# Reading a minibinder's interface with a Dietzia histidine kinase

The target is a histidine kinase from Dietzia, possibly a single domain of it: MRGLIEDLLILSRIEAQNLDIAHERLDLGEVVRNVTESLQPAAVRAGLALVEQVEPAEVIGDALQLERAVTNLVSNAIKFTLGGGSVTVGPTVDEHVATITVADTGIGIPEAEQEHLGTRFFRSSTAQHRSIPGTGLGVNIVQAIADAHGGGLDFDSVEGEGTTFRLAVPLWSAGAGSPTT

The starting minibinder: SYLDRFSKKTQKDWKKFKPLIKKAKTPKELIKLAIDFVENNEDADSDAQQDLFNDVEVALLNLGDDGKYSDAFGDLSYGYSPKEYLKEIKKLL

The two are predicted to dock like this:
């Protein structure tokens, strides 16, 4: 069992570490493809289907940090999905936002634990908790990366049915001011 | 690219290190590779060290680790100095 004090110390160090990201044009579809390809052996070993559903989604950001974020979400999904299940990963594009969705058919997050998790996303840093088994600090790291990109992280979960995380990043054209006349 | 921002020594070591990660057959081999890289690149950019630990974490998962070793590498990449990294990852041996 990992102690609460150790988790709080690590969280404090993450928050003290200013996430200075690169600002380069990149395709979130390639980020997702790179991560899913690298984790296929883990999915196969777990008896899972790891499926990518990608479309082009250009953003300004840091490919290394976004790969870390997606790797964290996908590795968690693999850990909490039972054999015979699936993990589906892919960006979807809306008018101004690209959203990387990581959806699993796993054990889900109990509603009581979801309440604590939601509180931490919307409240001051003094009350941060982790009650999801085996997730460690991963969700907080993904939140920090999302914030650094001007985006966000949310989730939906039903215990016994699975979890969906959504990492939103602004599209390049929305942030670049691309005049066409 | 991120790699172009690292010193030439770190770039060379990183290019040699990545194939060795893929070839490793045990968690102890991966941990030793990580220790060797950090000890020989203690002045590396923090992003290079974080990329290393991400690659090791993925390799551990692909070997079937259920978090015993892989969670430590994900957590250690944030907020630790190189000396703290070495101290903590050596405990995994």
């Amino acid at each position: 069992m990992r102690g609460l004090i150790e988790d709080l110390l690590i969280l404090s160090r993450i928050e003290a570490q200013n996430l200075d990201i690169a600002h380069e044009r990149l395709d979130l579809g390639e980020v997702v493809r790179n991560v899913t390809e690298s984790l296929q052996p883990a999915a196969v070993r777990a008896g899972l289907a790891l499926v990518e559903q990608v479309e082009p989604a250009e953003v300004i950001g840091d490919a290394l940090q976004l790969e870390r974020a997606v790797t964290n979400l996908v590795s968690n999904a693999i850990k909490f999905t039972l054999g015979g299940g699936s993990v589906t990963v892919g960006p979807t594009v809306d008018e101004h936002v690209a959203t990387i969705t990581v959806a699993d058919t796993g054990i889900g997050i109990p509603e009581a634990e979801q309440e604590h998790l939601g509180t931490r996303f919307f409240r001051s840093s003094t009350a941060q908790h982790r009650s999801i088994p085996g997730t460690g600090l991963g969700v907080n790291i993904v939140q920090a990366i999302a914030d650094a990109h001007g985006g966000g992280l949310d989730f939906d979960s039903v215990e016994g049915e699975g979890t969906t995380f959504r990492l939103a990043v602004p599209l390049w054209s929305a942030g670049a001011g691309s005049p066409t006349t | 690219s991120y790699l172009d921002r690292f010193s030439k020594k770190t770039q060379k070591d990183w290019k040699k290190f990545k194939p060795l990660i893929k070839k490793a057959k045990t968690p102890k081999e991966l941990i030793k590779l990580a220790i060797d890289f950090v000890e020989n690149n203690e002045d590396a950019d923090s992003d290079a060290q974080q990329d290393l630990f991400n690659d090791v974490e993925v390799a551990l998962l692909n070997l079937g680790d259920d978090g015993k070793y892989s969670d430590a590498f994900g957590d250690l990449s944030y907020g630790y100095s190189p000396k703290e990294y070495l101290k903590e990852i050596k405990k995994l041996l």

All structures and binding outcomes here are predictions drawn from a modelled interface, and none is measured.

## Helices 3 and 4 and the nearby loops

The first trial is S70D, replacing a serine on binder helix 4 that grazes the target's K79. Predicted affinity is lower. An acid beside a lysine sounds attractive, but the variant has no reliable bound model, so the loss goes unexplained.

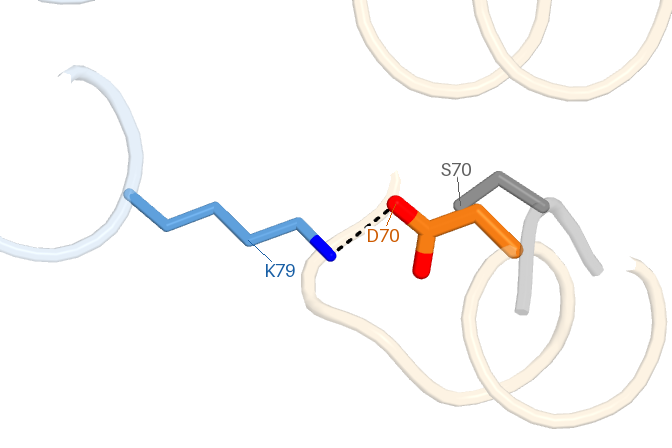
S70D beside target K79, with the old side chain in gray, the new one in orange and target residues in blue. Dashes in these pictures mark polar contacts in a single prediction; the text goes by what most predictions agree on, which may be fewer bonds.

Next comes N54Q/N62T/G64K/D71E. The binder's N54 rests against target R68, N62 hydrogen-bonds to the target backbone at S38 and A42, G64 brushes target R45, and D71 pairs with target K79. The modelled interaction gets much weaker. No dependable pose emerges; losing the N62 amide is a plausible cause, though any of the replacements could contribute.

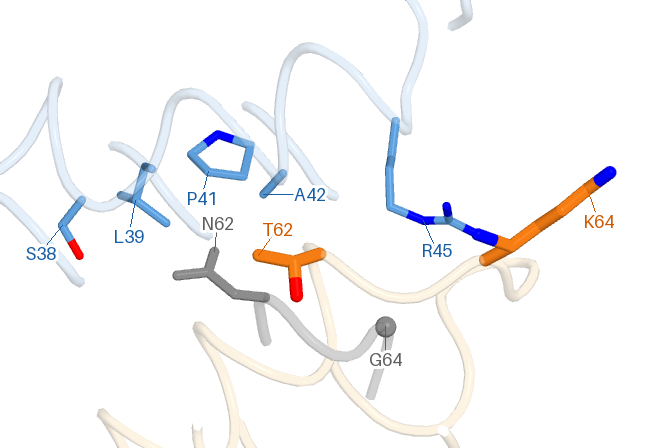
N62T and G64K near target S38, P41, A42 and R45.

N54L puts leucine in place of the helix 3 asparagine lying against target R68. Predicted affinity is about the same, and the starting design stays. Leucine reaches target E67 and T71 as well as R68, and binder D75 settles against target R2, but binder Q50 slips off R68. These changes may cancel.

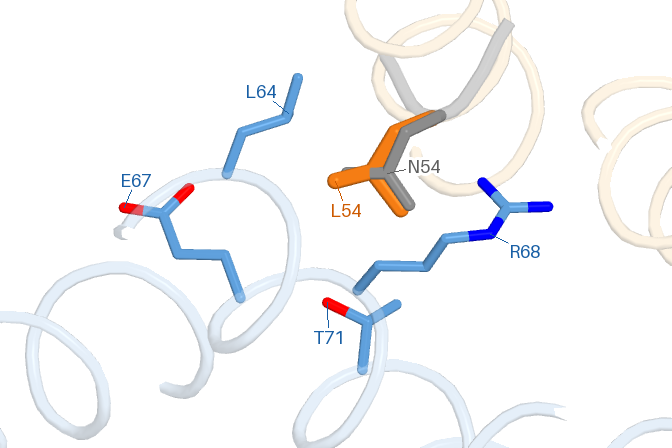
N54L among target L64, E67, R68 and T71.

In Y2F/D47E/L63V/Y78F, the binder's Y2 starts against target L64 and its Y78 against target I14 and I141. D47 only skims target L64 and Q65, as L63 does target R45. This variant is expected to be a weaker binder. Its placement is uncertain, and no single replacement can be blamed.

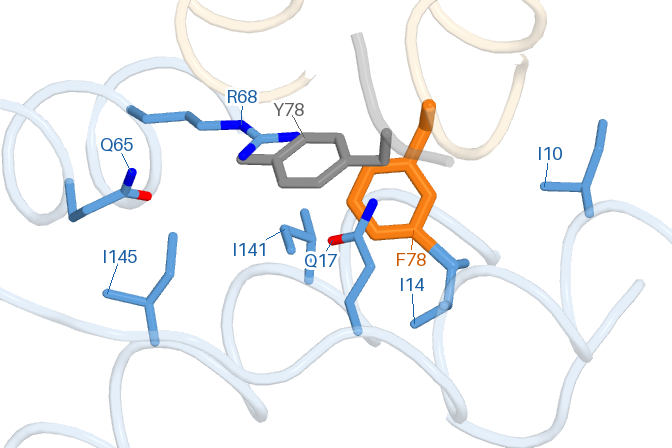
Y78F with target I14, R68, I141 and I145.

N62H changes only the asparagine that bonds to the target backbone and leans on target P41. The design is predicted to bind far worse, with no trustworthy pose. A compact amide can meet backbone groups at precise distances and angles, which a histidine ring probably cannot reproduce here.

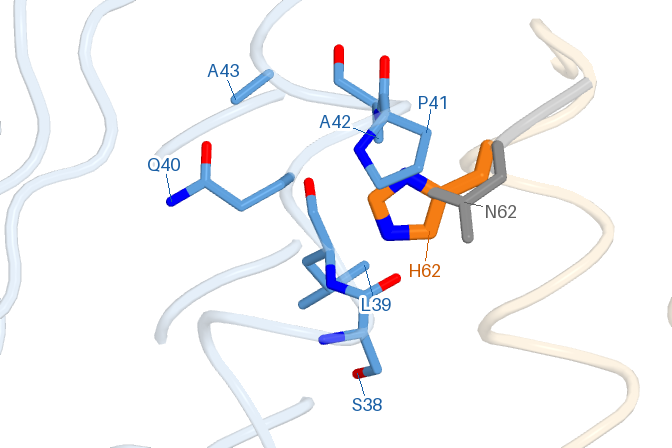
N62H, laid onto the earlier design's pose, beside target S38, P41 and A42.

R5L replaces a binder loop arginine that just reaches target A22. Predicted affinity is much lower, and the complex cannot be modelled with confidence. So faint a contact does not explain so large a loss.

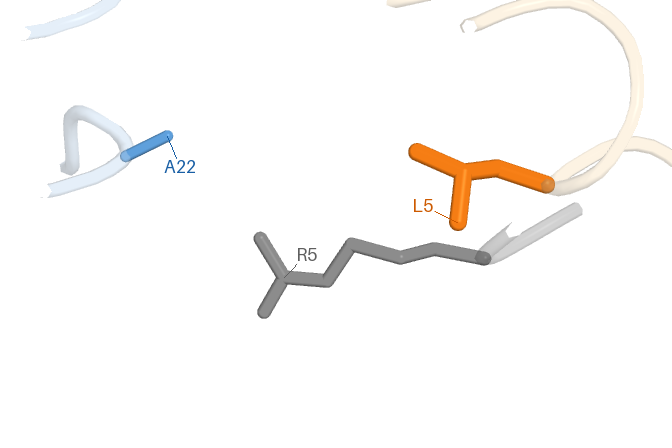
R5L next to target A22.

The following trial is N54L/E57Q/L61I/Y78F. Beforehand, N54 touches target R68, E57 has no consistent partner, L61 lies against target L39 and S75, and Y78 meets target I14 and I141. The modelled interaction gets stronger, making this the best design so far, and all four replacements carry forward.

The binder's L54 now spans target E67, R68 and T71, Q57 hydrogen-bonds to target N72, and I61 keeps hold of target L39. F78 nestles among target I14, L19, R68, I141 and I145, a largely greasy pocket that may suit a ring without a hydroxyl. Credit cannot be assigned, however: N54L alone changes little, and Y78F also appears in an earlier losing set.

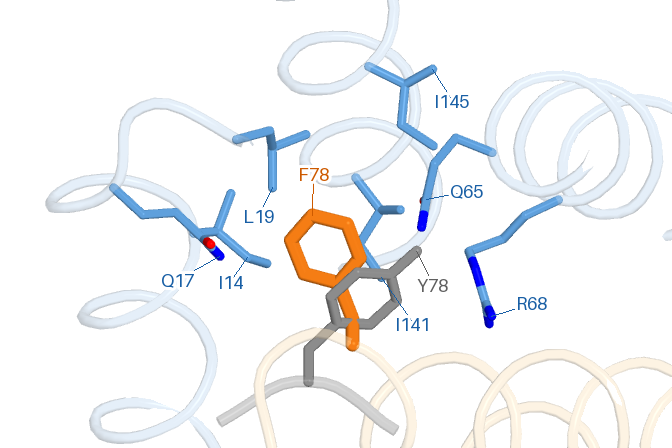
Y78F surrounded by target I14, L19, R68, I141 and I145.

## Around the target's K79, R13 and L39

V58T/D71I/G79E/E88Y alters several kinds of contact. The binder's V58 sits on target S38 and L39, D71 forms a salt bridge with target K79, G79 makes a backbone hydrogen bond to target R13, and E88 lies near the like-charged target E6. The variant is expected to be a much weaker binder, and its pose is unresolved. Any relief of repulsion may be outweighed by losing a charge pair and making a nonpolar contact more polar.

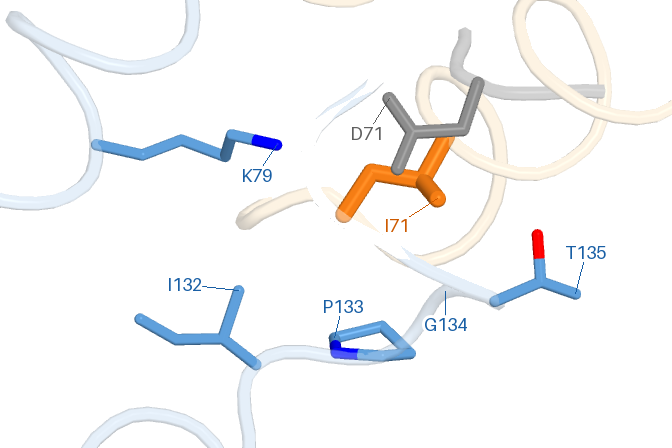
D71I near target K79, P133, G134 and T135.

S70D returns on the new background, where the binder's serine has no regular partner. Predicted affinity is essentially unchanged, so the replacement is not kept. D70 does form a salt bridge with target K79, but binder Q50, D75 and K91 lose contacts with target Q65, R2 and E6, respectively. The bridge seems to be paid for elsewhere.

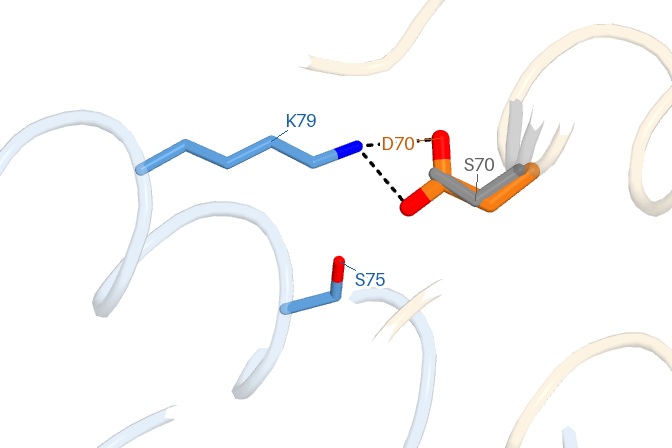
S70D with target S75 and K79.

V58A/G74A/L76M/G79A changes the valine on target S38 and L39, a glycine grazing target I141, a leucine against target R2 and I10, and the glycine bonded to target R13. This design is predicted to bind worse. The binder's A58 and A74 make only glancing contact, M76 and A79 hold nothing consistently, and D71 loses its bridge to target K79. Thinner packing is a likely contributor, despite a new backbone bond from binder I61 to target R45.

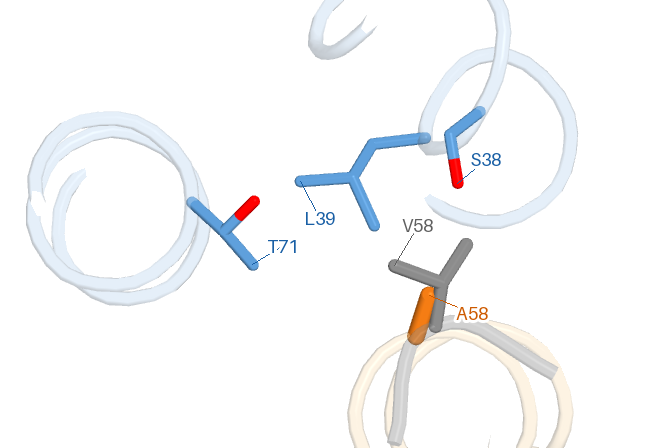
V58A facing target S38, L39 and T71.

N62M revisits the binder asparagine bonded to the target backbone at S38 and A42. The modelled interaction gets far weaker, leaving no credible pose. Methionine is flexible but has no side-chain hydrogen-bond donor. Together with the histidine result, this suggests that the site needs both the shape and the polarity of asparagine.

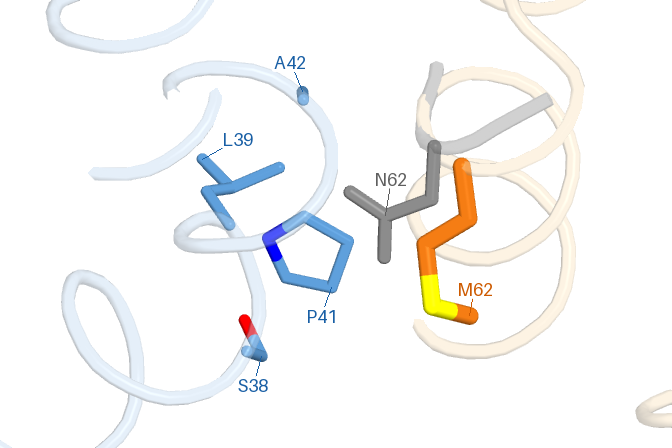
N62M, superimposed on the earlier design's pose, by target S38, L39, P41 and A42.

I61A trims the binder isoleucine resting on target L39. Predicted affinity is lower. Alanine scarcely reaches target L39 and A42, and binder G79 loses its bond to target R13. Since both leucine and isoleucine make contact here, the position probably needs nonpolar bulk.

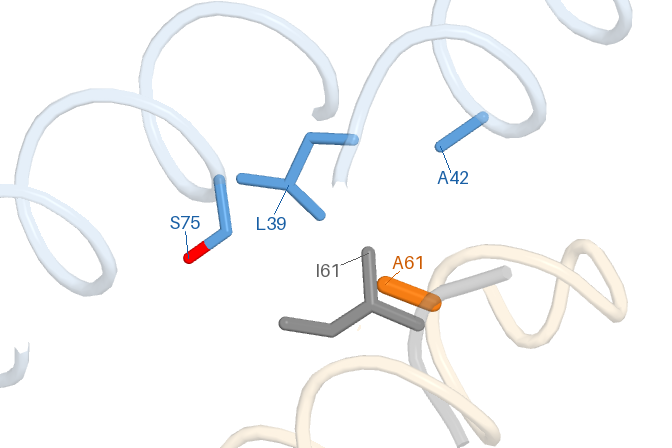
I61A opposite target L39, A42 and S75.

## Helix 3 beside the target's L64 and E67

D51K reverses the charge of a binder residue lying against target L64. The result is expected to be a stronger binder and becomes the best design so far, so K51 carries forward. Lysine still leans on L64, while binder Y80 loses contact with target I10, so the contacts do not explain the gain. Perhaps a positive charge suits the nearby target E67, although no salt bridge appears.

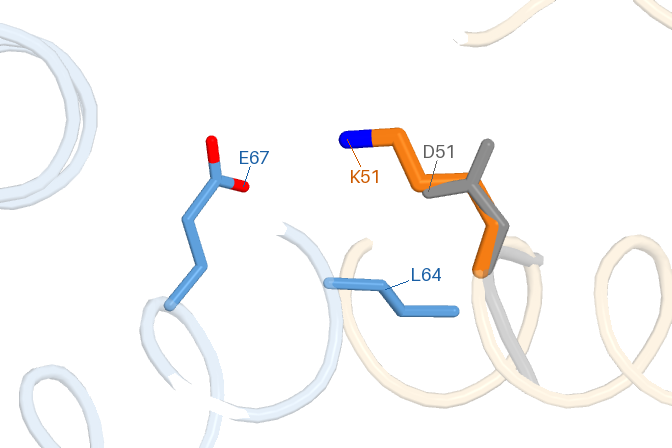
D51K beside target L64 and E67.

Q50F/L54F/V58I/Y80K comes next. The binder's Q50 hydrogen-bonds to target Q65 and R68, L54 covers target E67, R68 and T71, V58 touches target S38 and L39, and Y80 rests on target R13. The design is predicted to bind much worse. F54 keeps the same partners, but F50 cannot make glutamine's bonds, I58 retains only target S38, and K80 hardly meets target R13. Lost hydrogen bonds and a lysine placed near an arginine could both matter.

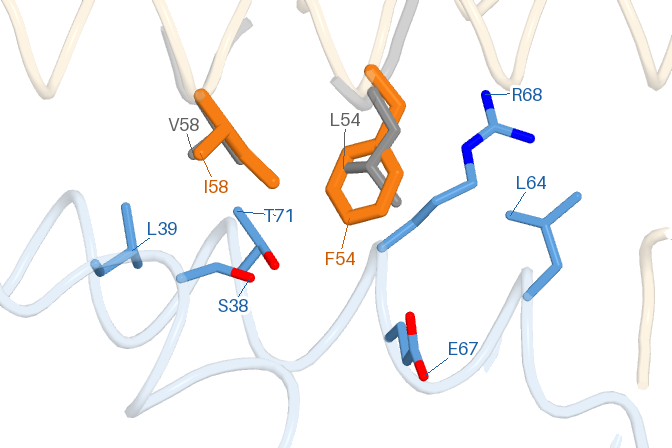
L54F and V58I with target S38, L39, E67, R68 and T71.

## Helix 4 and the outlying positions

S70D is tried with K51 in place, again replacing a serine with no lasting target contact. The modelled interaction gets weaker. The aspartate finds no steady partner either, leaving the cause unclear. On none of these backgrounds does it raise predicted affinity.

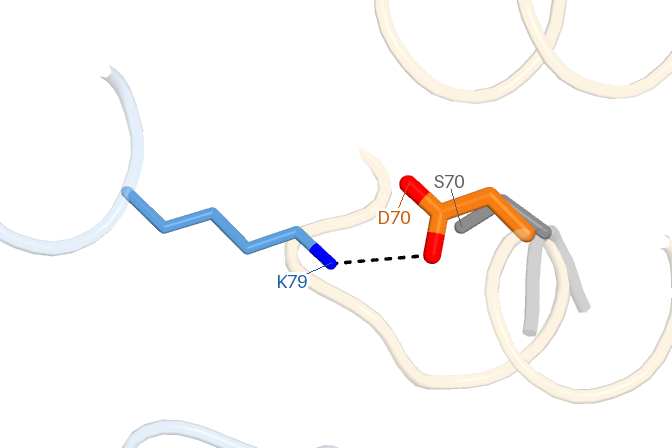
S70D and target K79.

K22Q replaces a lysine on binder helix 1 that does not engage the target. Predicted affinity holds level, and K22 stays. Glutamine is likewise out of reach, which probably explains the indifference.

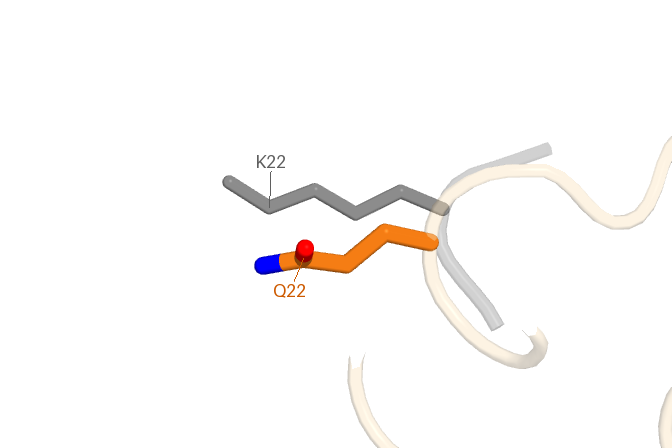
K22Q, with no target residue near enough to draw.

In Y2T/D75E/G79A/E84R, the binder's Y2 starts on target L64, and D75 pairs with target R2 while touching target I10 and L137. G79 and E84 both hold target R13, through a backbone bond and a salt bridge. This variant is predicted to bind worse. T2 loses its contact, E75 shifts to target L9 and S12, and R84 pairs with target E15, which A79 brushes. Binder F78 also leaves target I14. The new partners apparently fail to make up for the old arrangement.

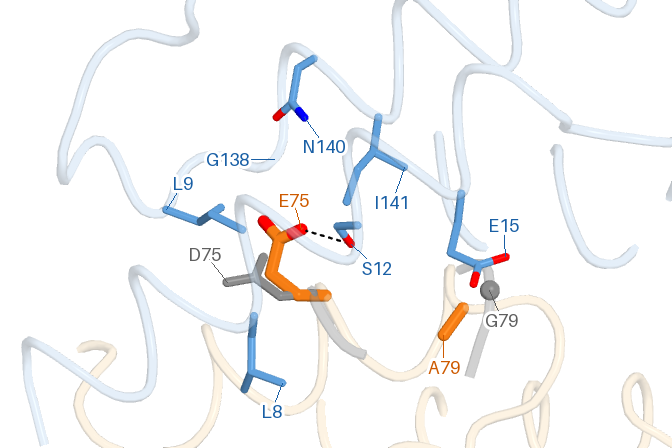
D75E and G79A near target L9, S12, E15 and I141.

## The whole interface

The best design overall carries D51K/N54L/E57Q/L61I/Y78F. Its predicted affinity is far higher than that of the start, and its interface is modelled with confidence.

Its sequence: SYLDRFSKKTQKDWKKFKPLIKKAKTPKELIKLAIDFVENNEDADSDAQQKLFLDVQVALINLGDDGKYSDAFGDLSFGYSPKEYLKEIKKLL

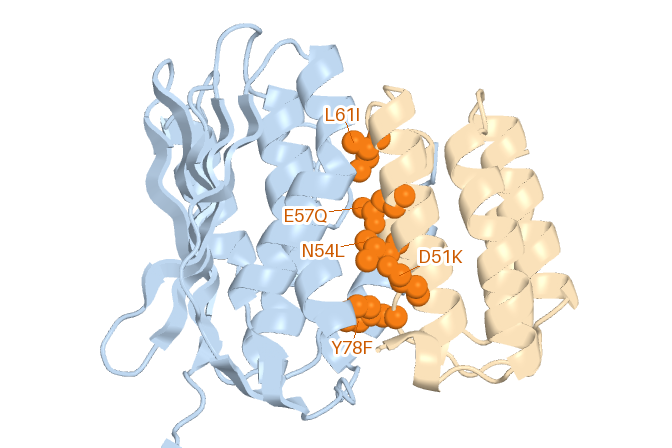
The final complex, with the target in pale blue, the binder in pale orange and side chains that differ from the start as orange spheres.

Along binder helix 3, the predictions favor medium-sized nonpolar side chains interspersed with amides. L54 lies across target E67, R68 and T71, while V58 and I61 cover target L39. Q50 bonds to target Q65 and R68, Q57 to target N72, and N62 to the target backbone. Single replacements give the clearest support for asparagine at 62, bulk at 61, and lysine over aspartate at 51.

Elsewhere, they favor an aromatic ring at binder position 78 for the pocket around target I14 and I141, acids at 75 and 84 facing target R2 and R13, and glycine at 79, though this evidence comes from combined replacements. They also favor keeping binder R5, which pairs with target E24 in the final model.

The predictions argue against histidine or methionine at binder position 62, alanine at 61, leucine at 5 and aspartate at 70, and against trading established hydrogen bonds and salt bridges for extra bulk or new charge pairs.